Engineer: The site on this bacterial pyridoxamine 5'-phosphate oxidase N-terminal domain-containing protein mixes greasy side chains, charged residues and exposed backbone. How can a 70-residue minibinder cover it while compensating the polar groups that lose their water?

The target sequence is: MPKDILEFIQQNPICTFATTETDQPHVRAFLSNIINNKIYFTSSTYKNVGKQILQNPKVELCYLNSDFSKMLRITTTIIVVDDKKIKQDFIDEREYLKDFLADDPSFLLLTLSHSKARFWSLGNNMKESEIKEVLF

The starting binder is: EERIDAPDFQDVVLAIQARHPGDFGDEFLHFAFIGNTYVLVFENPRGDTTTFTYDLRTGRLRRRRRRRRR

Computed backbone of the complex, before any changes:
């Protein structure tokens, strides 16, 4: 993940997270977890967002800084992590996950793949064709 | 020197994350700014909620966790 993208997410870890149910878009807010230059989220098969990702892993993330002067948009394909050690290490460090086990079939550890990112600011208004996209 | 700059919303989230990385949840459910206090509510994958209150004047952070009803 490019350094400027990583730094922006580290400074603004809450994103809006867009999923699709067939042709219906859905949006909510998620906290981003960054480990070893990768972005992680958690969810479950009990939540609509979890079910939607399993049906269609194509999502978009939007990060805004505090005064909304700059935005980062990421189009990506979500991967469900199935490495038991990675999942267990992730759970062990997070109190809000303490009641889960790595092999719980309802628990989803999510990361990004084939990501395409772009920054947006007021200076780029009406210049969408000129915005550089970064692949990672 | 006696002027206290109020941190923005993201600074509060980062302060919570730095001090209590295990106290968050996955989904960010609610935000309120009441008087001099930020209120932030998160939800874990099972539906349990964690509420943070952050007092801008004192820097006091309080945390409450509530389990989802069956």
């Amino acid at each position: 993940m490019p350094k400027d993208i990583l730094e922006f997410i580290q400074q603004n870890p809450i994103c809006t997270f867009a999923t699709t149910e067939t042709d219906q878009p859905h949006v909510r807010a998620f906290l981003s977890n960054i480990i070893n230059n990768k972005i992680y989220f958690t969810s479950s098969t009990y939540k609509n967002v979890g079910k939607q990702i399993l049906q269609n892993p194509k999502v978009e993330l939007c990060y805004l800084n505090s005064d909304f002067s700059k935005m980062l948009r990421i189009t990506t394909t979500i991967i469900v992590v199935d490495d038991k050690k990675i999942k267990q290490d992730f759970i062990d460090e997070r109190e809000y996950l303490k009641d889960f086990l790595a092999d719980d079939p309802s628990f989803l550890l999510l990361t990004l793949s084939h990501s395409k990112a772009r920054f947006w600011s007021l200076g780029n208004n009406m210049k969408e064709s000129e915005i550089k996209e970064v692949l990672f | 020197e006696e002027r206290i700059d109020a941190p923005d919303f993201q600074d509060v989230v980062l302060a919570i994350q730095a001090r209590h990385p295990g106290d968050f949840g996955d989904e960010f459910l609610h935000f309120a700014f009441i008087g001099n206090t930020y209120v932030l509510v998160f939800e874990n994958p099972r539906g349990d909620t964690t509420t943070f209150t952050y007092d801008l004047r004192t820097g006091r952070l309080r945390r409450r966790r509530r389990r989802r009803r069956r």

Analyst: Every structure and outcome here is a computed prediction, with nothing measured in a lab. Each candidate is compared with the template, meaning the best design so far.

Engineer: Binder phenylalanine 42, on the second strand, rests against target Ile14. Which way does binding move on mutating it to arginine?

Analyst: Predicted binding deteriorates sharply, and no reliable bound arrangement emerges. A charge is probably hard to accommodate against this hydrophobic patch.

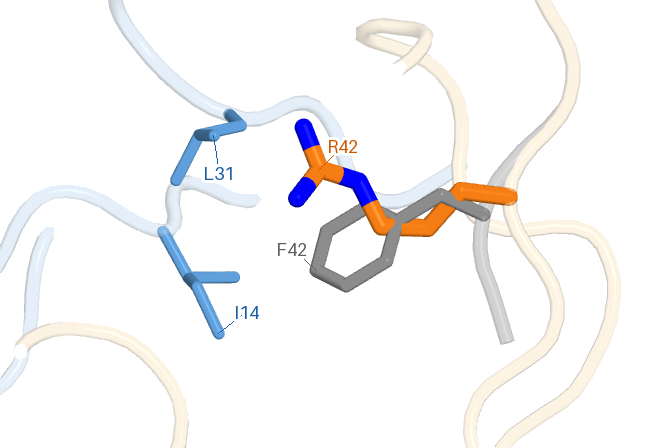
Phenylalanine 42 to arginine near target Ile14 and Leu31, with the old side chain gray, the new one orange and target residues blue. Dashes in these pictures mark polar contacts in a single prediction; the description keeps to bonds found in a majority of the models.

Engineer: In the binder's loops, Gly22 makes a backbone hydrogen bond with target Glu95, while Pro45 touches target Thr42, Ser43, Ser44, Leu97 and Phe100. What is the impact of glycine 22 to isoleucine with proline 45 to isoleucine?

Analyst: Negative, most likely. Ile22 adds contact with target Glu93, but Ile45 loses the hydrogen bond to target Ser44, and other bonds to target Tyr96 and Asp99 disappear. Proline may hold its loop in shape, though neither mutation is isolated.

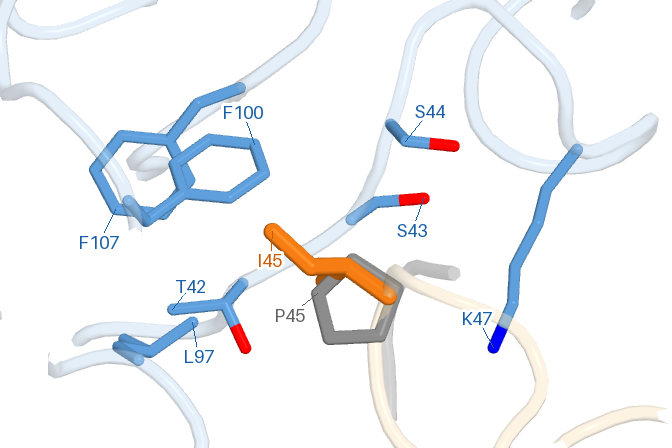
Proline 45 to isoleucine near target Thr42, Ser43, Ser44, Leu97 and Phe100.

Engineer: Gln10, in the binder's helix, touches target Asn12 and hydrogen-bonds to the backbone of target Leu64. Should glutamine 10 to leucine bind worse?

Analyst: No, it is predicted to bind about the same, so the template stays. Leucine lies against target Asn12, Asn65 and Ser66, perhaps offsetting the lost hydrogen bond.

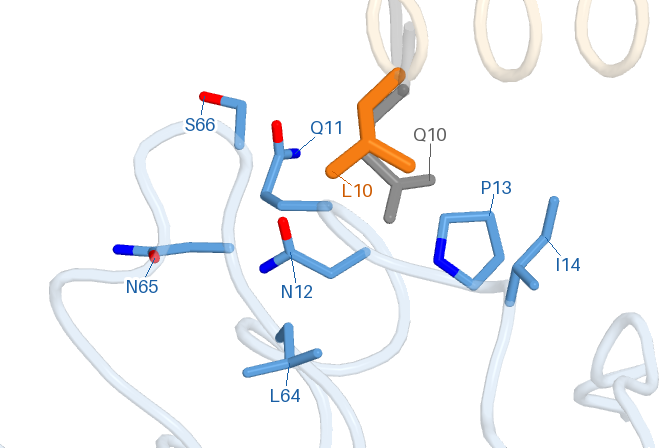
Glutamine 10 to leucine near target Asn12, Leu64, Asn65 and Ser66.

Engineer: Binder loop residue Asp26 hydrogen-bonds to target Leu31 and Thr42 and touches Tyr96, while binder Arg46 meets target Asp99 and Phe100. Where does binding go with aspartate 26 to glycine plus arginine 46 to phenylalanine?

Analyst: Predicted binding improves, and this becomes the template. Gly26 keeps the backbone bond to target Leu31, and Phe46 nestles among target Ser44, Tyr46, Phe100, Ser106 and Phe107. Either aromatic packing or removal of a partly buried charge could be responsible.

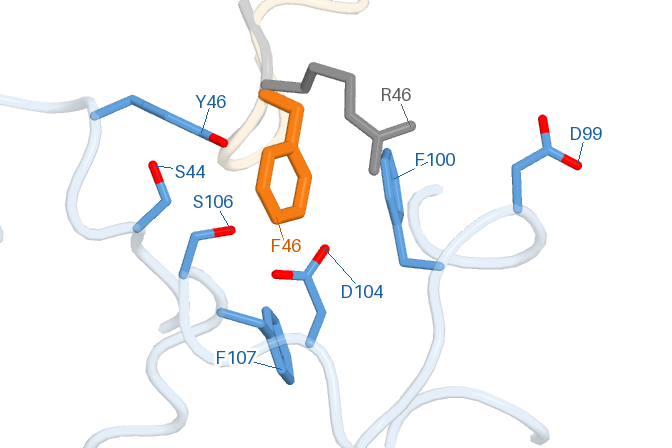
Arginine 46 to phenylalanine near target Tyr46, Asp99, Phe100 and Phe107.

Engineer: What is the effect of returning phenylalanine 46 to arginine, giving up that ring among the target's aromatics?

Analyst: Negligible, most likely, and the template keeps Phe46. Arginine touches target Phe100 and regains its bond to the backbone of target Asp99. The earlier gain therefore seems to come mainly from binder Gly26, which may relieve backbone strain or avoid burying a carboxylate.

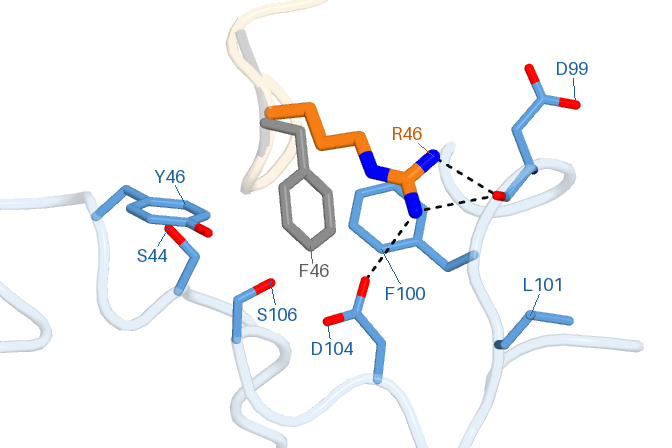
Phenylalanine 46 to arginine near target Tyr46, Asp99 and Phe100.

Engineer: Binder Gly22 offers only its backbone bond to target Glu95. Should glycine 22 to arginine bind worse than the template?

Analyst: No, it is predicted to bind better, and it is carried forward. Arg22 keeps that bond, forms salt bridges with target Glu93 and Glu95, and hydrogen-bonds to the backbone of target Asp92 and Glu93. A long, positive side chain plausibly complements this acidic stretch.

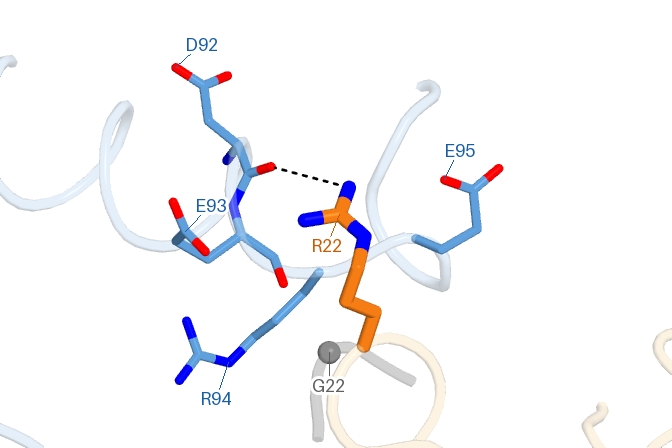
Glycine 22 to arginine near target Asp92, Glu93, Arg94 and Glu95.

Engineer: Asn44, on the binder's second strand, hydrogen-bonds to the backbone of target Tyr96 and touches target Phe100. Which direction does asparagine 44 to aspartate take binding?

Analyst: Steeply downward, in the prediction. The Phe100 contact survives, but the hydrogen bond goes. Aspartate has nearly the same shape, yet cannot donate to a backbone carbonyl, and its charge probably sits poorly near target Asp99.

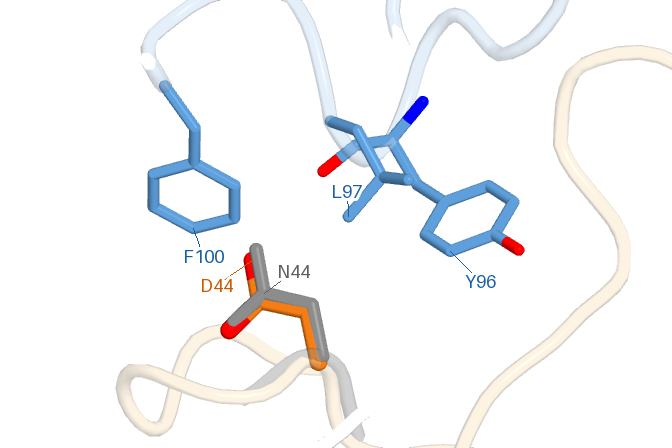
Asparagine 44 to aspartate near target Tyr96, Leu97 and Phe100.

Engineer: Binder Phe46 lies against target Tyr46, Phe100 and Phe107. How would you describe the impact of phenylalanine 46 to glutamate?

Analyst: Strongly negative, most likely. The binder cannot be placed with confidence. Since phenylalanine and arginine both fit here, the trouble may be negative charge near target Asp99 and Asp104.

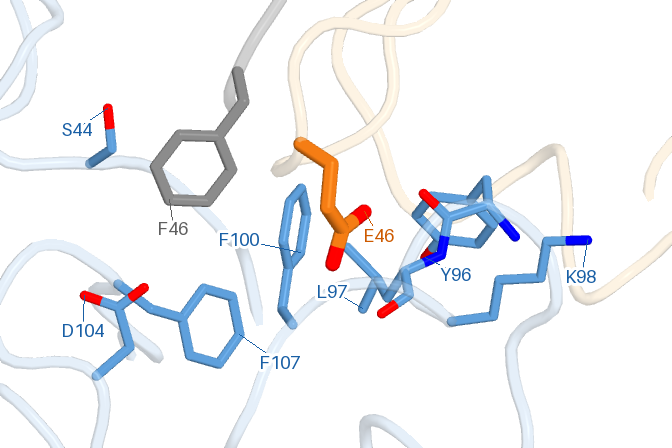
Phenylalanine 46 to glutamate, laid onto the template's pose, near target Phe100, Asp104 and Phe107.

Engineer: Binder Arg22 pairs with target Glu93 and Glu95, and binder Phe46 has its aromatic neighbours. Should arginine 22 to glutamate with phenylalanine 46 to asparagine bind worse?

Analyst: Yes, far worse by prediction, with no trustworthy complex to inspect. Glu22 would face like charges and Asn46 would offer less packing surface, but their shares cannot be separated.

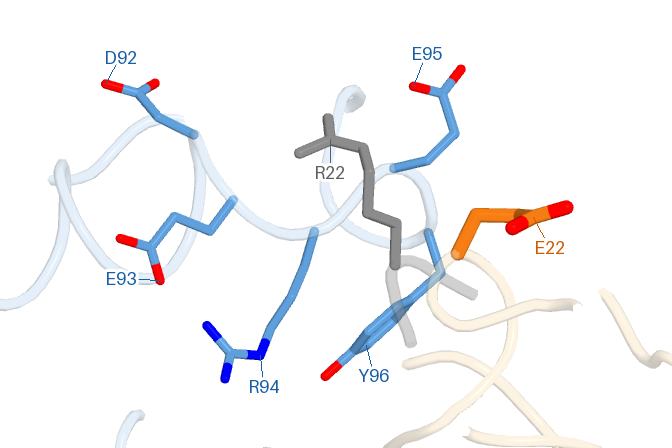
Arginine 22 to glutamate near target Asp92, Glu93 and Glu95.

Engineer: Glu27, on the binder's first strand, touches target Arg28 and Phe30 and forms a salt bridge with target Lys47. How does binding shift with glutamate 27 to leucine plus phenylalanine 46 to asparagine?

Analyst: Predicted binding deteriorates greatly, and the binder's position is uncertain. Losing the salt bridge is a plausible cause, although Asn46 may contribute.

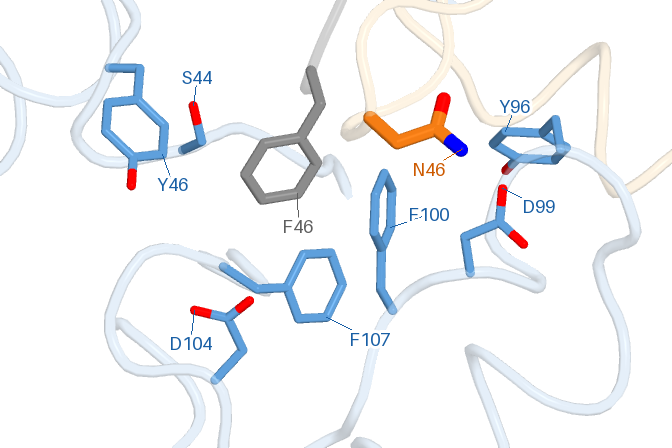
Phenylalanine 46 to asparagine, laid onto the template's pose, near target Tyr46, Phe100 and Phe107.

Engineer: Binder loop residue Phe24 leans on target Leu31. What impact does phenylalanine 24 to tryptophan have?

Analyst: Negligible, most likely, so Phe24 stays. Tryptophan also reaches target Pro13, and its backbone bonds to target Asn33 and Tyr96. Those additions bring no clear predicted gain, so the smaller ring may already suffice.

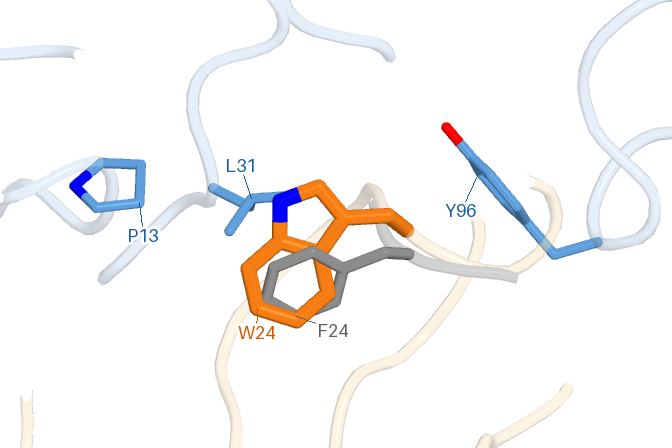
Phenylalanine 24 to tryptophan near target Pro13, Leu31 and Tyr96.

Engineer: Binder Gly26 pairs its backbone with target Leu31, and binder Phe46 contacts the aromatic cluster around target Phe100. Should glycine 26 to proline with phenylalanine 46 to arginine bind worse?

Analyst: Yes, it is expected to bind far worse, and no dependable placement results. Arg46 makes little difference in an earlier template, so suspicion falls on proline, which restricts the backbone and lacks the amide hydrogen used in backbone pairing.

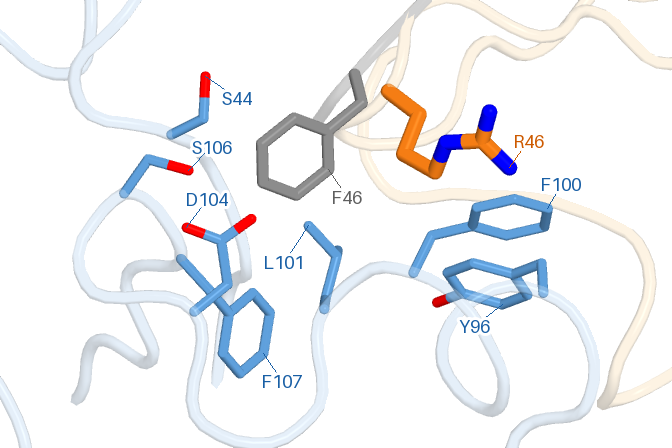
Phenylalanine 46 to arginine near target Ser44, Phe100 and Phe107.

Engineer: Take glutamate 27 to leucine alone, at the binder residue that bridges to target Lys47. Which way does binding go?

Analyst: Predicted binding falls sharply. Leucine still touches target Arg28 and Phe30, but the salt bridge is gone, suggesting that packing cannot replace the charge. This mutation could by itself account for the result when it is paired with Asn46.

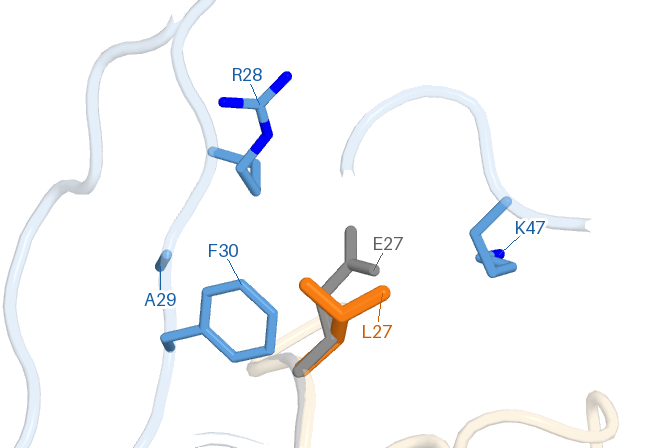
Glutamate 27 to leucine near target Arg28, Phe30 and Lys47.

Engineer: Glu43, on the binder's second strand, also forms a salt bridge with target Lys47. What is the effect of glutamate 43 to asparagine?

Analyst: Strongly negative, most likely. The shorter, neutral side chain hardly reaches the lysine, which appears to need both of its acidic partners.

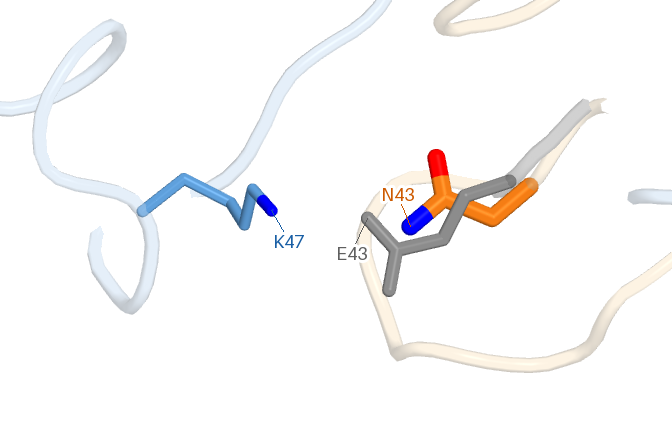
Glutamate 43 to asparagine near target Lys47.

Engineer: Binder loop residue Gly25 only grazes target Leu31, Asn33 and Tyr96. Should glycine 25 to tyrosine bind worse?

Analyst: No, it is predicted to bind better, and it joins the template. Tyr25 fits against target Thr42, Arg94 and Leu97 and hydrogen-bonds to the backbone of target Glu95. The ring probably fills vacant space while its hydroxyl finds a polar partner.

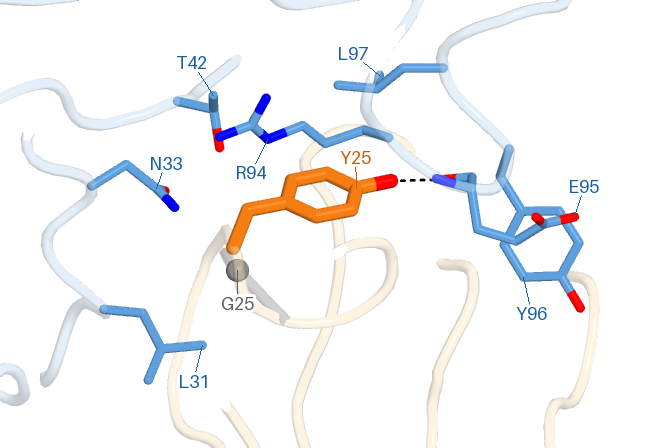
Glycine 25 to tyrosine near target Thr42, Arg94, Glu95 and Leu97.

Engineer: Binder loop residue Asp8 hydrogen-bonds to target Ser66, and binder Glu27 meets target Phe30 and Lys47. How does binding change with aspartate 8 to phenylalanine plus glutamate 27 to aspartate?

Analyst: Predicted binding deteriorates greatly. Phe8 touches target Ser66 without the hydrogen bond, and binder Gln10 and Arg22 also lose hydrogen bonds. Asp27 keeps both its contacts, including the salt bridge, so the contacts do not settle which mutation is responsible.

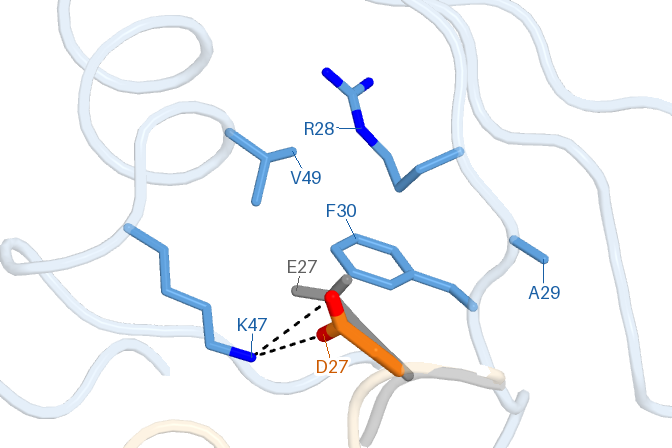
Glutamate 27 to aspartate near target Arg28, Phe30 and Lys47.

Engineer: Which design comes out best overall?

Analyst: The one carrying glycine 22 to arginine, glycine 25 to tyrosine, aspartate 26 to glycine and arginine 46 to phenylalanine. It is predicted to bind far better than the start, with a confidently modelled interface.

Its sequence is: EERIDAPDFQDVVLAIQARHPRDFYGEFLHFAFIGNTYVLVFENPFGDTTTFTYDLRTGRLRRRRRRRRR

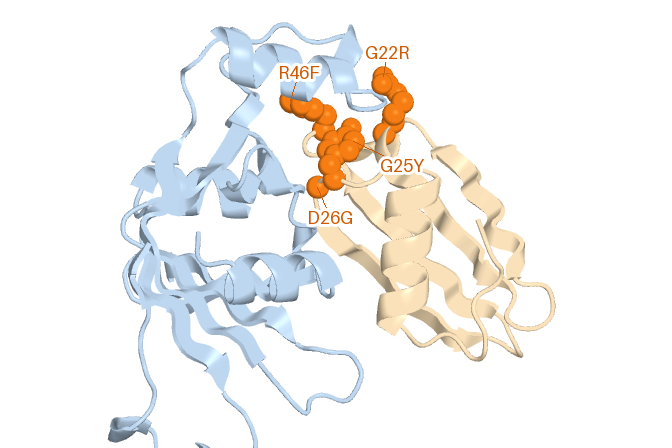
The final complex, with the target pale blue, the binder pale orange and side chains that differ from the start as orange spheres.

Engineer: What does this target want from a binder?

Analyst: The predictions favor charges matched to each patch: binder glutamates at 27 and 43 for target Lys47, and arginine at 22 for the acidic stretch from target Asp92 to Glu95. In the binder loop that pairs with target Leu31, they favor tyrosine at 25 and glycine at 26. Binder Phe9, Val13, Phe28 and Phe42 cover the hydrophobic surface around target Ile14 and Leu31, though only position 42 is probed. Asparagine is preferred to aspartate at binder 44, even though its hydrogen bond is absent from the final model.

There is some freedom elsewhere in the binder, where position 10 accepts glutamine or leucine, 24 phenylalanine or tryptophan, and 46 phenylalanine or arginine. The predictions argue against arginine at 42, negative charge at 44 or 46, and neutralizing either partner of target Lys47. Less certainly, because these come only in paired mutations, they also disfavor proline at 26, glutamate at 22 and replacing Pro45.